The target is a DUF4939 domain-containing protein from Cyprininae: MDPQSTSSPEPSPSRTFTTSLPSCPMARPASFSGEAALCSVFLLQCSLYLEMQPHLFVTERAKVSFIISLLSGRALQWAEALWTAQSPCIHSLEGFIQHFREVFGQSTTEVTVHEDNFKE

The starting binder is a nanobody: EVQLVESGGGVVQPGGSLRLSCAASGFVFEYNVLYWYRQAAGIERELIARIRSGGNAYYVDSVKGRFTISRDNSENTMYLQMNSLRAEDTGLYYCAKEAYSGLIIPILIWGQGTLVTVSS

Modelled complex:
Amino acid sequence: MDPQSTSSPEPSPSRTFTTSLPSCPMARPASFSGEAALCSVFLLQCSLYLEMQPHLFVTERAKVSFIISLLSGRALQWAEALWTAQSPCIHSLEGFIQHFREVFGQSTTEVTVHEDNFKE
Amino acid sequence: EVQLVESGGGVVQPGGSLRLSCAASGFVFEYNVLYWYRQAAGIERELIARIRSGGNAYYVDSVKGRFTISRDNSENTMYLQMNSLRAEDTGLYYCAKEAYSGLIIPILIWGQGTLVTVSS
Repeated sequence: MDPQSTSSPEPSPSRTFTTSLPSCPMARPASFSGEAALCSVFLLQCSLYLEMQPHLFVTERAKVSFIISLLSGRALQWAEALWTAQSPCIHSLEGFIQHFREVFGQSTTEVTVHEDNFKE
Repeated sequence: EVQLVESGGGVVQPGGSLRLSCAASGFVFEYNVLYWYRQAAGIERELIARIRSGGNAYYVDSVKGRFTISRDNSENTMYLQMNSLRAEDTGLYYCAKEAYSGLIIPILIWGQGTLVTVSS
């Protein structure tokens, strides 16, 4: 076996550096099991990961499926119930996140989303 | 794609009533938090009422007892029943929905407004 022949002409198209690996430079978000104090951090990590991978997450369903894939414990049980009920929110990232925050977020009994948030 | 269309504004005498409607499309209405705001000439928009996805309502003190916010998820429509109207209730009334820039930063998406004039 010669040195030149070890460079074998197998320049198959799948030899690109990104054929089987995620191209995202960010670490995959840590899983979420339902602890309210971690809800915002989890969603931030999901948001950043989705934003860095726009070609991978083209549809709303793909984005929701990605978030569900990171759930465990009580949070995954909640998502399973939505999936089984064919809830419309599994087809809309915005609807899913709204429902997710209502269920797992810290209580927002005050109107914290009012005027102050709009000025940003 | 997201659309919020207000209707039901008009001219009414003090002490009168009006019912505003906000017809919505382009999002999962049932899971969204929805708002009514008003804007009098020369001032910033002010929060009037909020209705959460489960139907829980919040009102600012100036309208408590006079205004009632409600939603009909089967019609994708939010309402504002305004009773005992006063001259200071005059203004453009906007419906708005909560959304998230980058999944994290709460922002509002606005309708075009419907004019309410309370005058003798």

The site combines helical surfaces, around target L43 to S47 and P88 to E102, with a mostly looped stretch from T108 onward. Residues are numbered sequentially along each chain, not by an antibody scheme. None of these binders has been made or tested, so every structure and outcome is a prediction.

Binder Y58, in CDR2, rests against target V111. What happens when Y58F removes its hydroxyl?

Prediction: The mutant scores level with the start and is not kept. F58 has no stable partner, while binder S53 gains a hydrogen bond to target E102 and binder Y31 loses one to target S87.

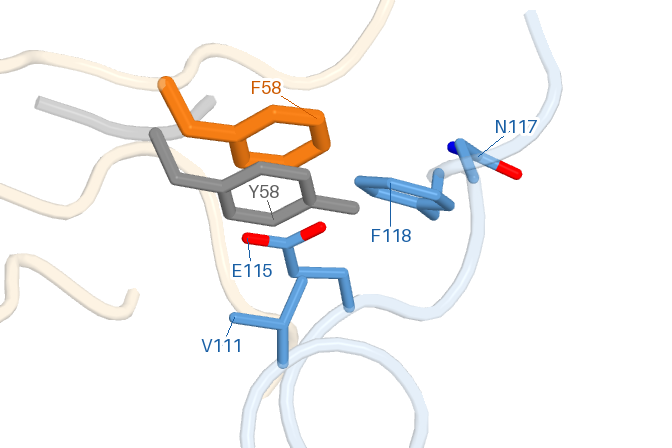
Y58F near target V111 and F118, with the old side chain gray, the new one orange and target residues blue. The close-ups each come from a single predicted structure, whose polar contacts are dashed; the text counts only contacts that most of the models share.

Binder P106, in CDR3, lies against target N117. How does the more flexible P106S fare?

Prediction: Modelled binding is essentially unchanged, and proline stays. Serine only grazes target E115 and N117, so the ring seems dispensable here.

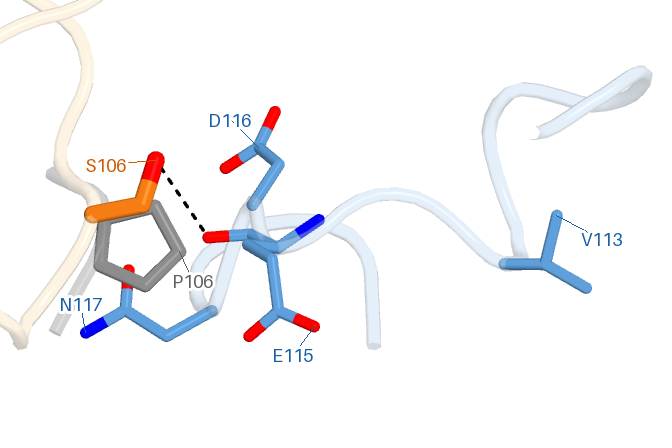
P106S beside target E115 and N117.

What if Y58A removes the whole ring that meets target V111?

Prediction: This mutant ties with the start, which remains the best design so far. The binder shifts, bringing its A58 and L47 against target F118 and its Y100 against target Q98, which may offset the lost contact.

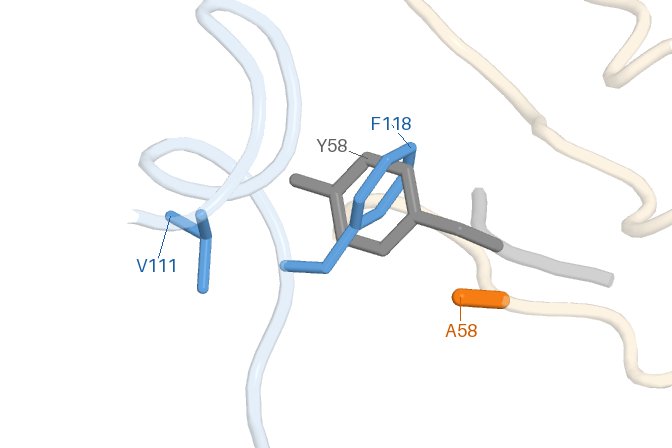
Y58A with target V111 and F118.

Binder R52, in CDR2, forms a salt bridge with target E102 and a hydrogen bond to the target's T108 backbone. What does R52M do?

Prediction: It scores below the start. The binder cannot be placed reliably, plausibly because methionine can supply neither polar interaction.

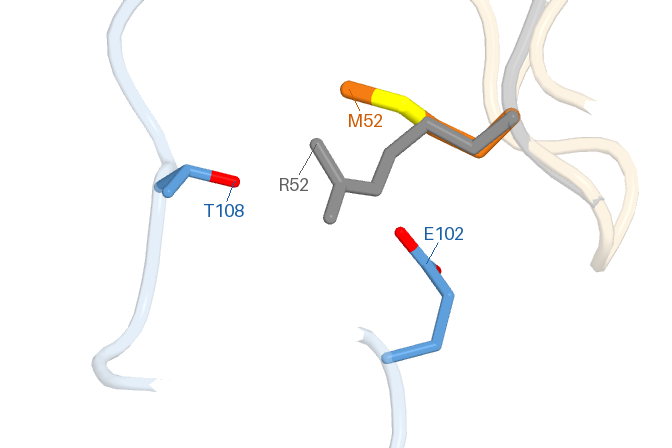
R52M overlaid on the earlier pose, with target E102 and T108.

Binder Y100, in CDR3, leans on target R101. What follows from Y100L?

Prediction: The mutation is predicted to weaken binding. No dependable binding arrangement emerges; perhaps a flat aromatic ring suits the arginine better than a branched side chain does.

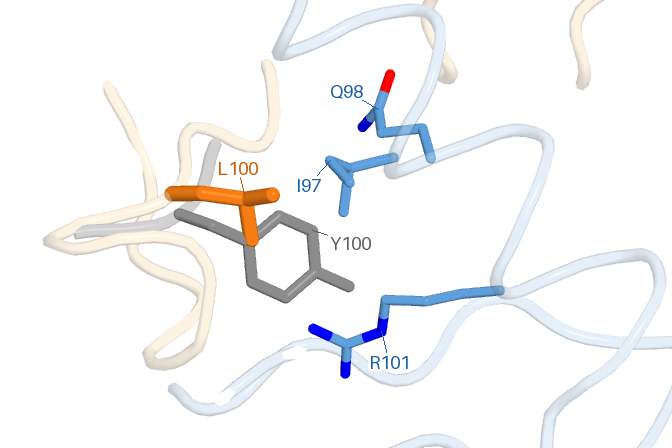
Y100L near target I97, Q98 and R101.

Binder I104, in CDR3, sits against target L43 and L44. How does I104V, one carbon smaller, compare?

Prediction: It scores above the start and becomes the best design so far. Valine keeps both leucine contacts, binder L103 reaches target I97, and binder S53 hydrogen-bonds to target E102, although binder Y31 loses its bond to target S87. The smaller side chain may let the loop settle more comfortably.

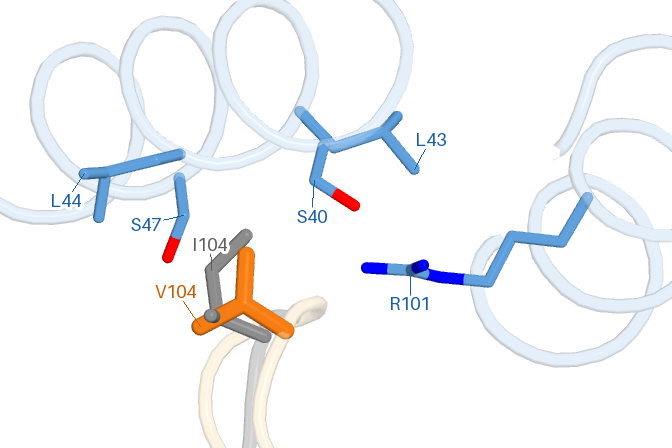
I104V facing target L43, L44 and S47.

Binder Y31, in CDR1, covers target C89 and H99. What is the effect of Y31R?

Prediction: The mutant scores far below the best design so far. Its placement is uncertain, and a flexible, charged side chain is probably a poor substitute for a ring on this patch.

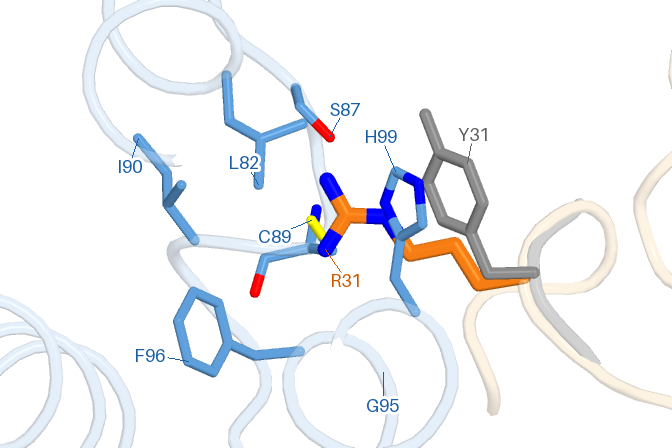
Y31R overlaid on the earlier pose, near target S87, C89 and H99.

Binder S101, in CDR3, has no lasting contact with the target. What does S101R change?

Prediction: This mutation is predicted to strengthen binding and is carried forward with I104V. The arginine forms a salt bridge with target E115, apparently reaching a charge that serine cannot. Binder Y35 and E98 also close against target H114, and binder L103 meets target C46.

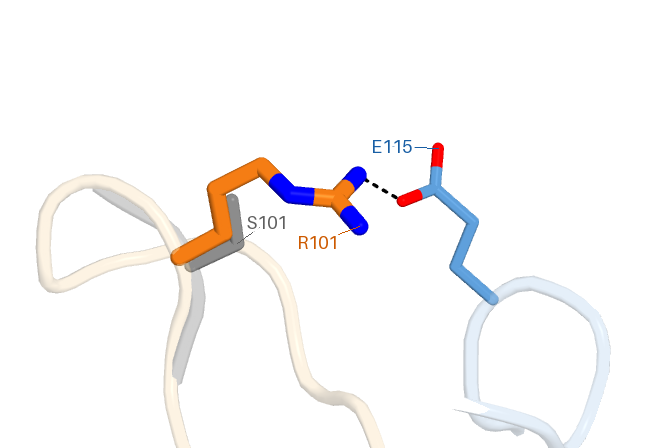
S101R with target E115.

Binder Y31 still lies over target C89 and H99. How does Y31F fare?

Prediction: It scores about the same, so tyrosine stays. Phenylalanine holds both contacts, though binder V28 loses touch with target P88. Alongside Y31R, this suggests that the ring matters more than the hydroxyl.

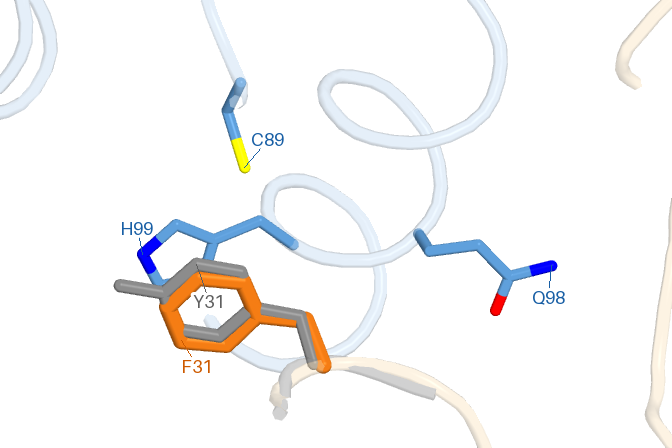
Y31F beside target C89, Q98 and H99.

Binder R50, in CDR2, now only brushes target E110 and V111. What happens with R50A?

Prediction: Binding is predicted to weaken. Alanine has no partner, and several contacts elsewhere disappear, including the salt bridge from binder R101 to target E115. R50 may help position its neighbours, or complement the charge of this acidic stretch.

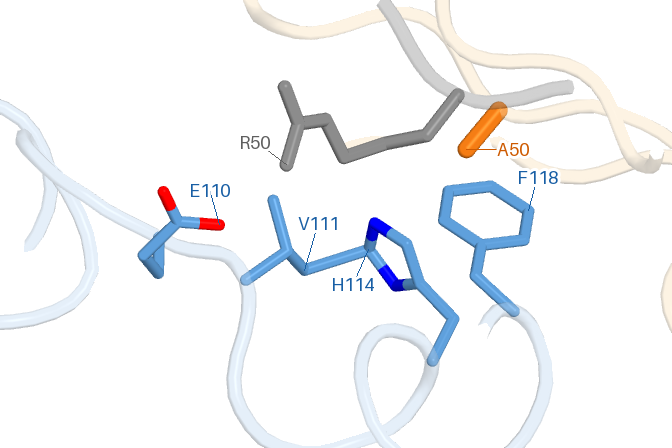
R50A near target E110, V111 and H114.

Binder R101 pairs with target E115. What if R101L puts a hydrophobic side chain there?

Prediction: The mutant scores below the best design so far. Leucine finds no steady contact, the pose moves, and binder Y35 and Y58 let go of target H114 and V111, respectively. Both serine and leucine trail arginine, which points to charge and reach as the useful features.

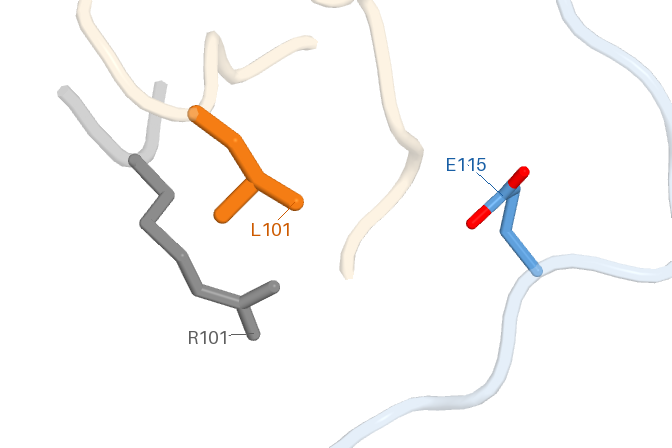
R101L with target E115.

Binder L108, in CDR3, now rests on target H114. Where does L108E land?

Prediction: It scores far below the best design so far. Glutamate merely skims target F118 and K119, and binder L47 and S53 lose contacts with target V111 and E102. The likely cost is trading nonpolar packing for a negative charge near an already acidic segment.

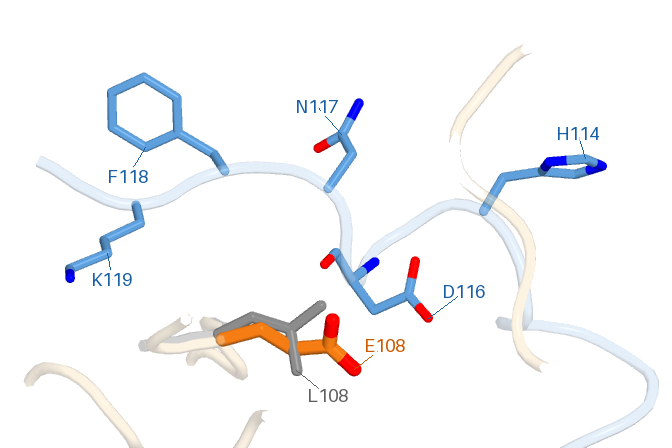
L108E among target H114, D116, F118 and K119.

Binder Y58 continues to touch target V111. What does the branched side chain of Y58V do?

Prediction: It is predicted to weaken binding. Valine makes no stable contact, and the links from binder E98 to target H114 and binder R101 to target E115 are lost. Phenylalanine and alanine are tolerated in the starting design, so ring loss alone does not explain this; valine's shape or the changed background may matter.

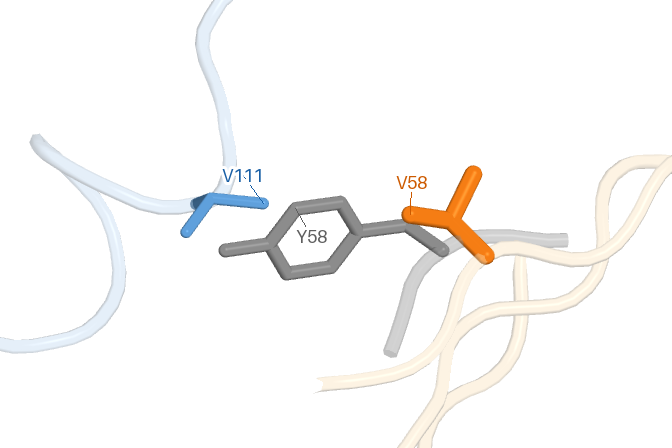
Y58V with target V111.

Binder R52 retains its salt bridge to target E102. How does the shorter, polar R52N compare?

Prediction: The mutation is predicted to weaken binding sharply. Asparagine hardly reaches E102, and neighbouring binder S53 loses its backbone hydrogen bond to that residue. Together with R52M, this suggests a need for both length and positive charge.

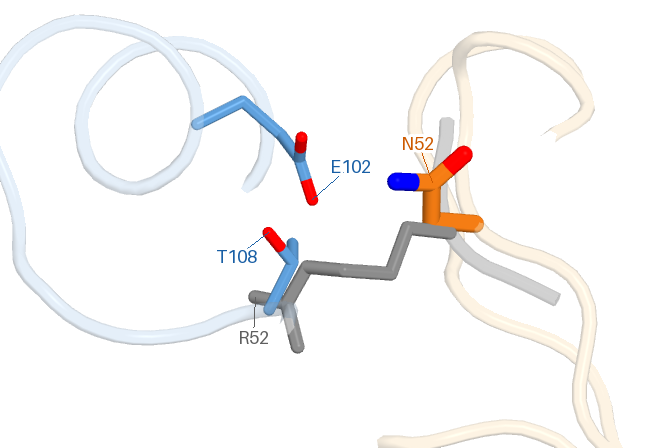
R52N near target E102 and T108.

Binder I109, in CDR3, makes no consistent target contact. What comes of I109Q?

Prediction: Expected binding hardly moves, and isoleucine is retained. Glutamine also stays clear of the target, which probably explains the indifference.

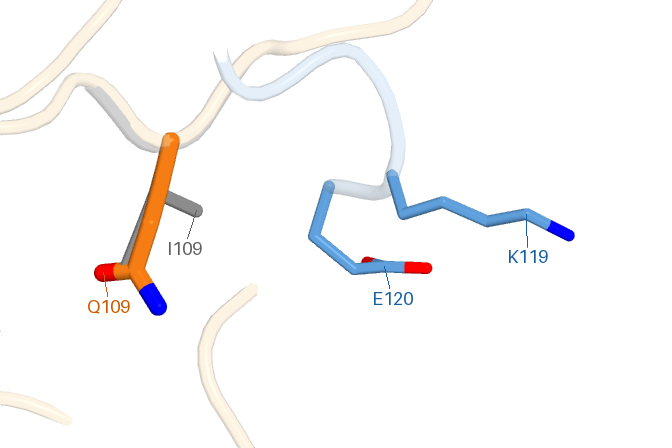
I109Q with target K119 and E120.

Binder F27, in CDR1, only grazes target E94. What does F27D bring?

Prediction: This mutant scores far below the best design so far. Aspartate has no target partner, and binder N32, L47 and S53 lose contacts, although binder Y31 regains its bond to target S87. The phenylalanine may support the shape of CDR1 from within.

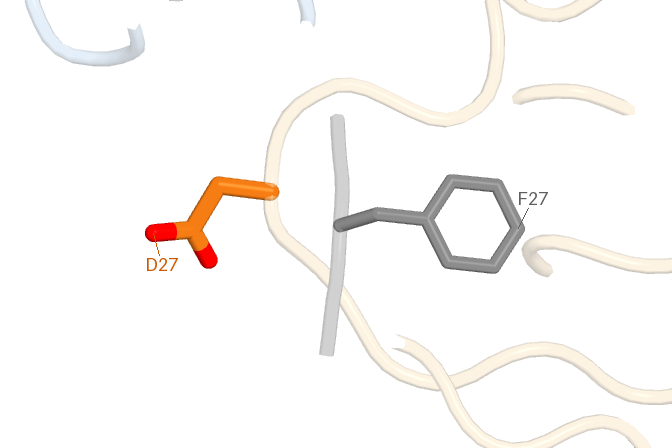
F27D, with the old binder overlaid on the new pose and no target residue close enough to draw.

Binder S53, in CDR2, nestles against target E102 and hydrogen-bonds to it. How does S53D fare?

Prediction: It scores below the serine version. Aspartate makes only glancing contact with E102, probably because the negative charges repel.

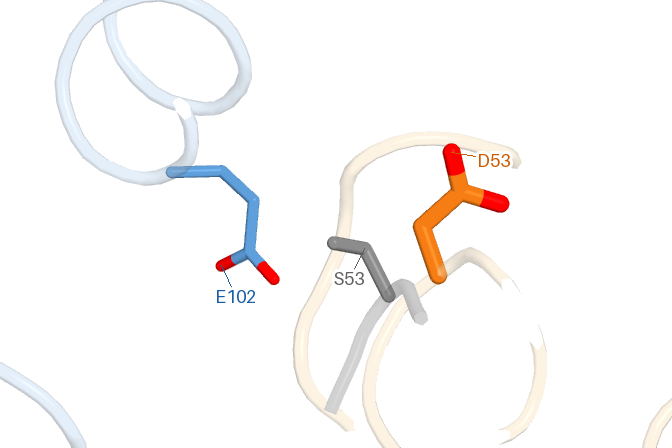
S53D beside target E102.

Binder V28, in CDR1, touches target P88, C89 and G95. What happens when V28L lengthens it?

Prediction: The mutation is predicted to strengthen binding and joins I104V/S101R. Leucine keeps P88 and C89 but not G95; binder Y31 regains its hydrogen bond to target S87, while binder L103 leaves target C46. Leucine may fit the patch better, though the contacts alone do not settle why.

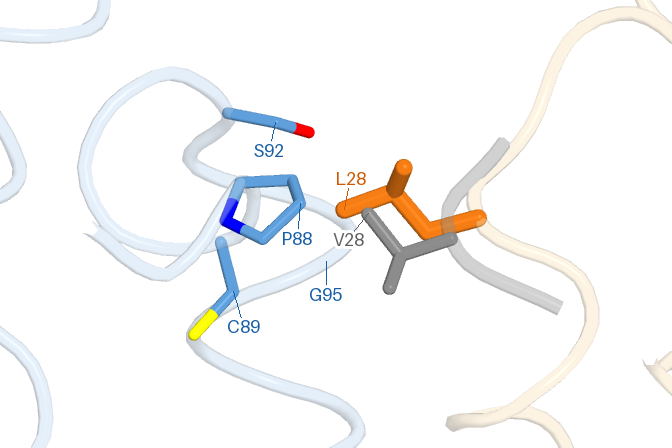
V28L near target P88, C89 and G95.

Binder K97, at the base of CDR3, forms a salt bridge with target E94. What is the effect of K97A?

Prediction: The mutant scores far below the best design so far, and lysine stays. Alanine reaches nothing on the target, and binder N32, V33 and Y35 lose contacts with target Q98, E102 and H114, respectively. The salt bridge may therefore steady a wider part of the interface.

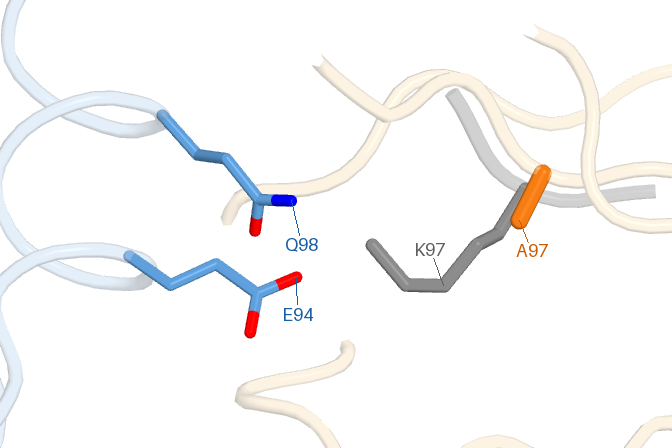
K97A with target E94 and Q98.

The best design overall is V28L/S101R/I104V, which scores far above the start and has a confidently predicted interface: EVQLVESGGGVVQPGGSLRLSCAASGFLFEYNVLYWYRQAAGIERELIARIRSGGNAYYVDSVKGRFTISRDNSENTMYLQMNSLRAEDTGLYYCAKEAYRGLVIPILIWGQGTLVTVSS

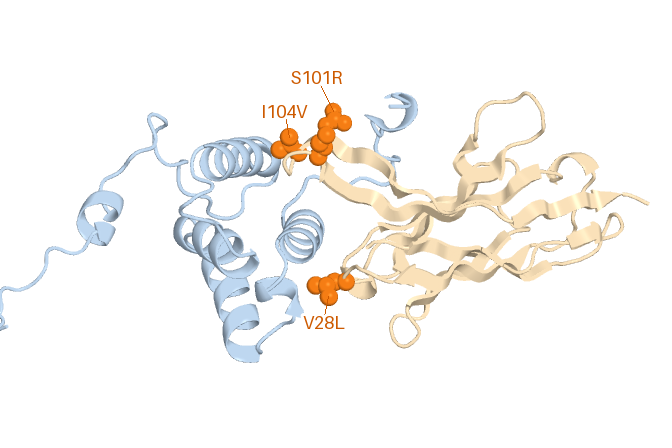
The final complex, with the target pale blue, the binder pale orange and the side chains of V28L/S101R/I104V as orange spheres.

What, then, does this target want from a binder? The predictions favor long, positive side chains facing its glutamates: binder R52 for target E102, binder K97 for target E94, and binder R101 for target E115. Beside target E102, they prefer the small, neutral hydrogen-bonding side chain of binder S53.

Around these charges, they favor well-fitted nonpolar contacts. On the binder, that means leucine at 28 and an aromatic ring at 31 for the patch around target C89, tyrosine at 100 against target R101, valine at 104 against target L43 and L44, and leucine at 108 against target H114. Binder F27 and R50 are worth keeping despite their slight direct contact, while positions 106 and 109 tolerate the polar replacements tried.

The predictions argue against acidic residues at binder positions 27, 53 and 108, arginine at 31, valine at 58 and leucine at 100, and against giving up the positive side chains at 50, 52, 97 and 101.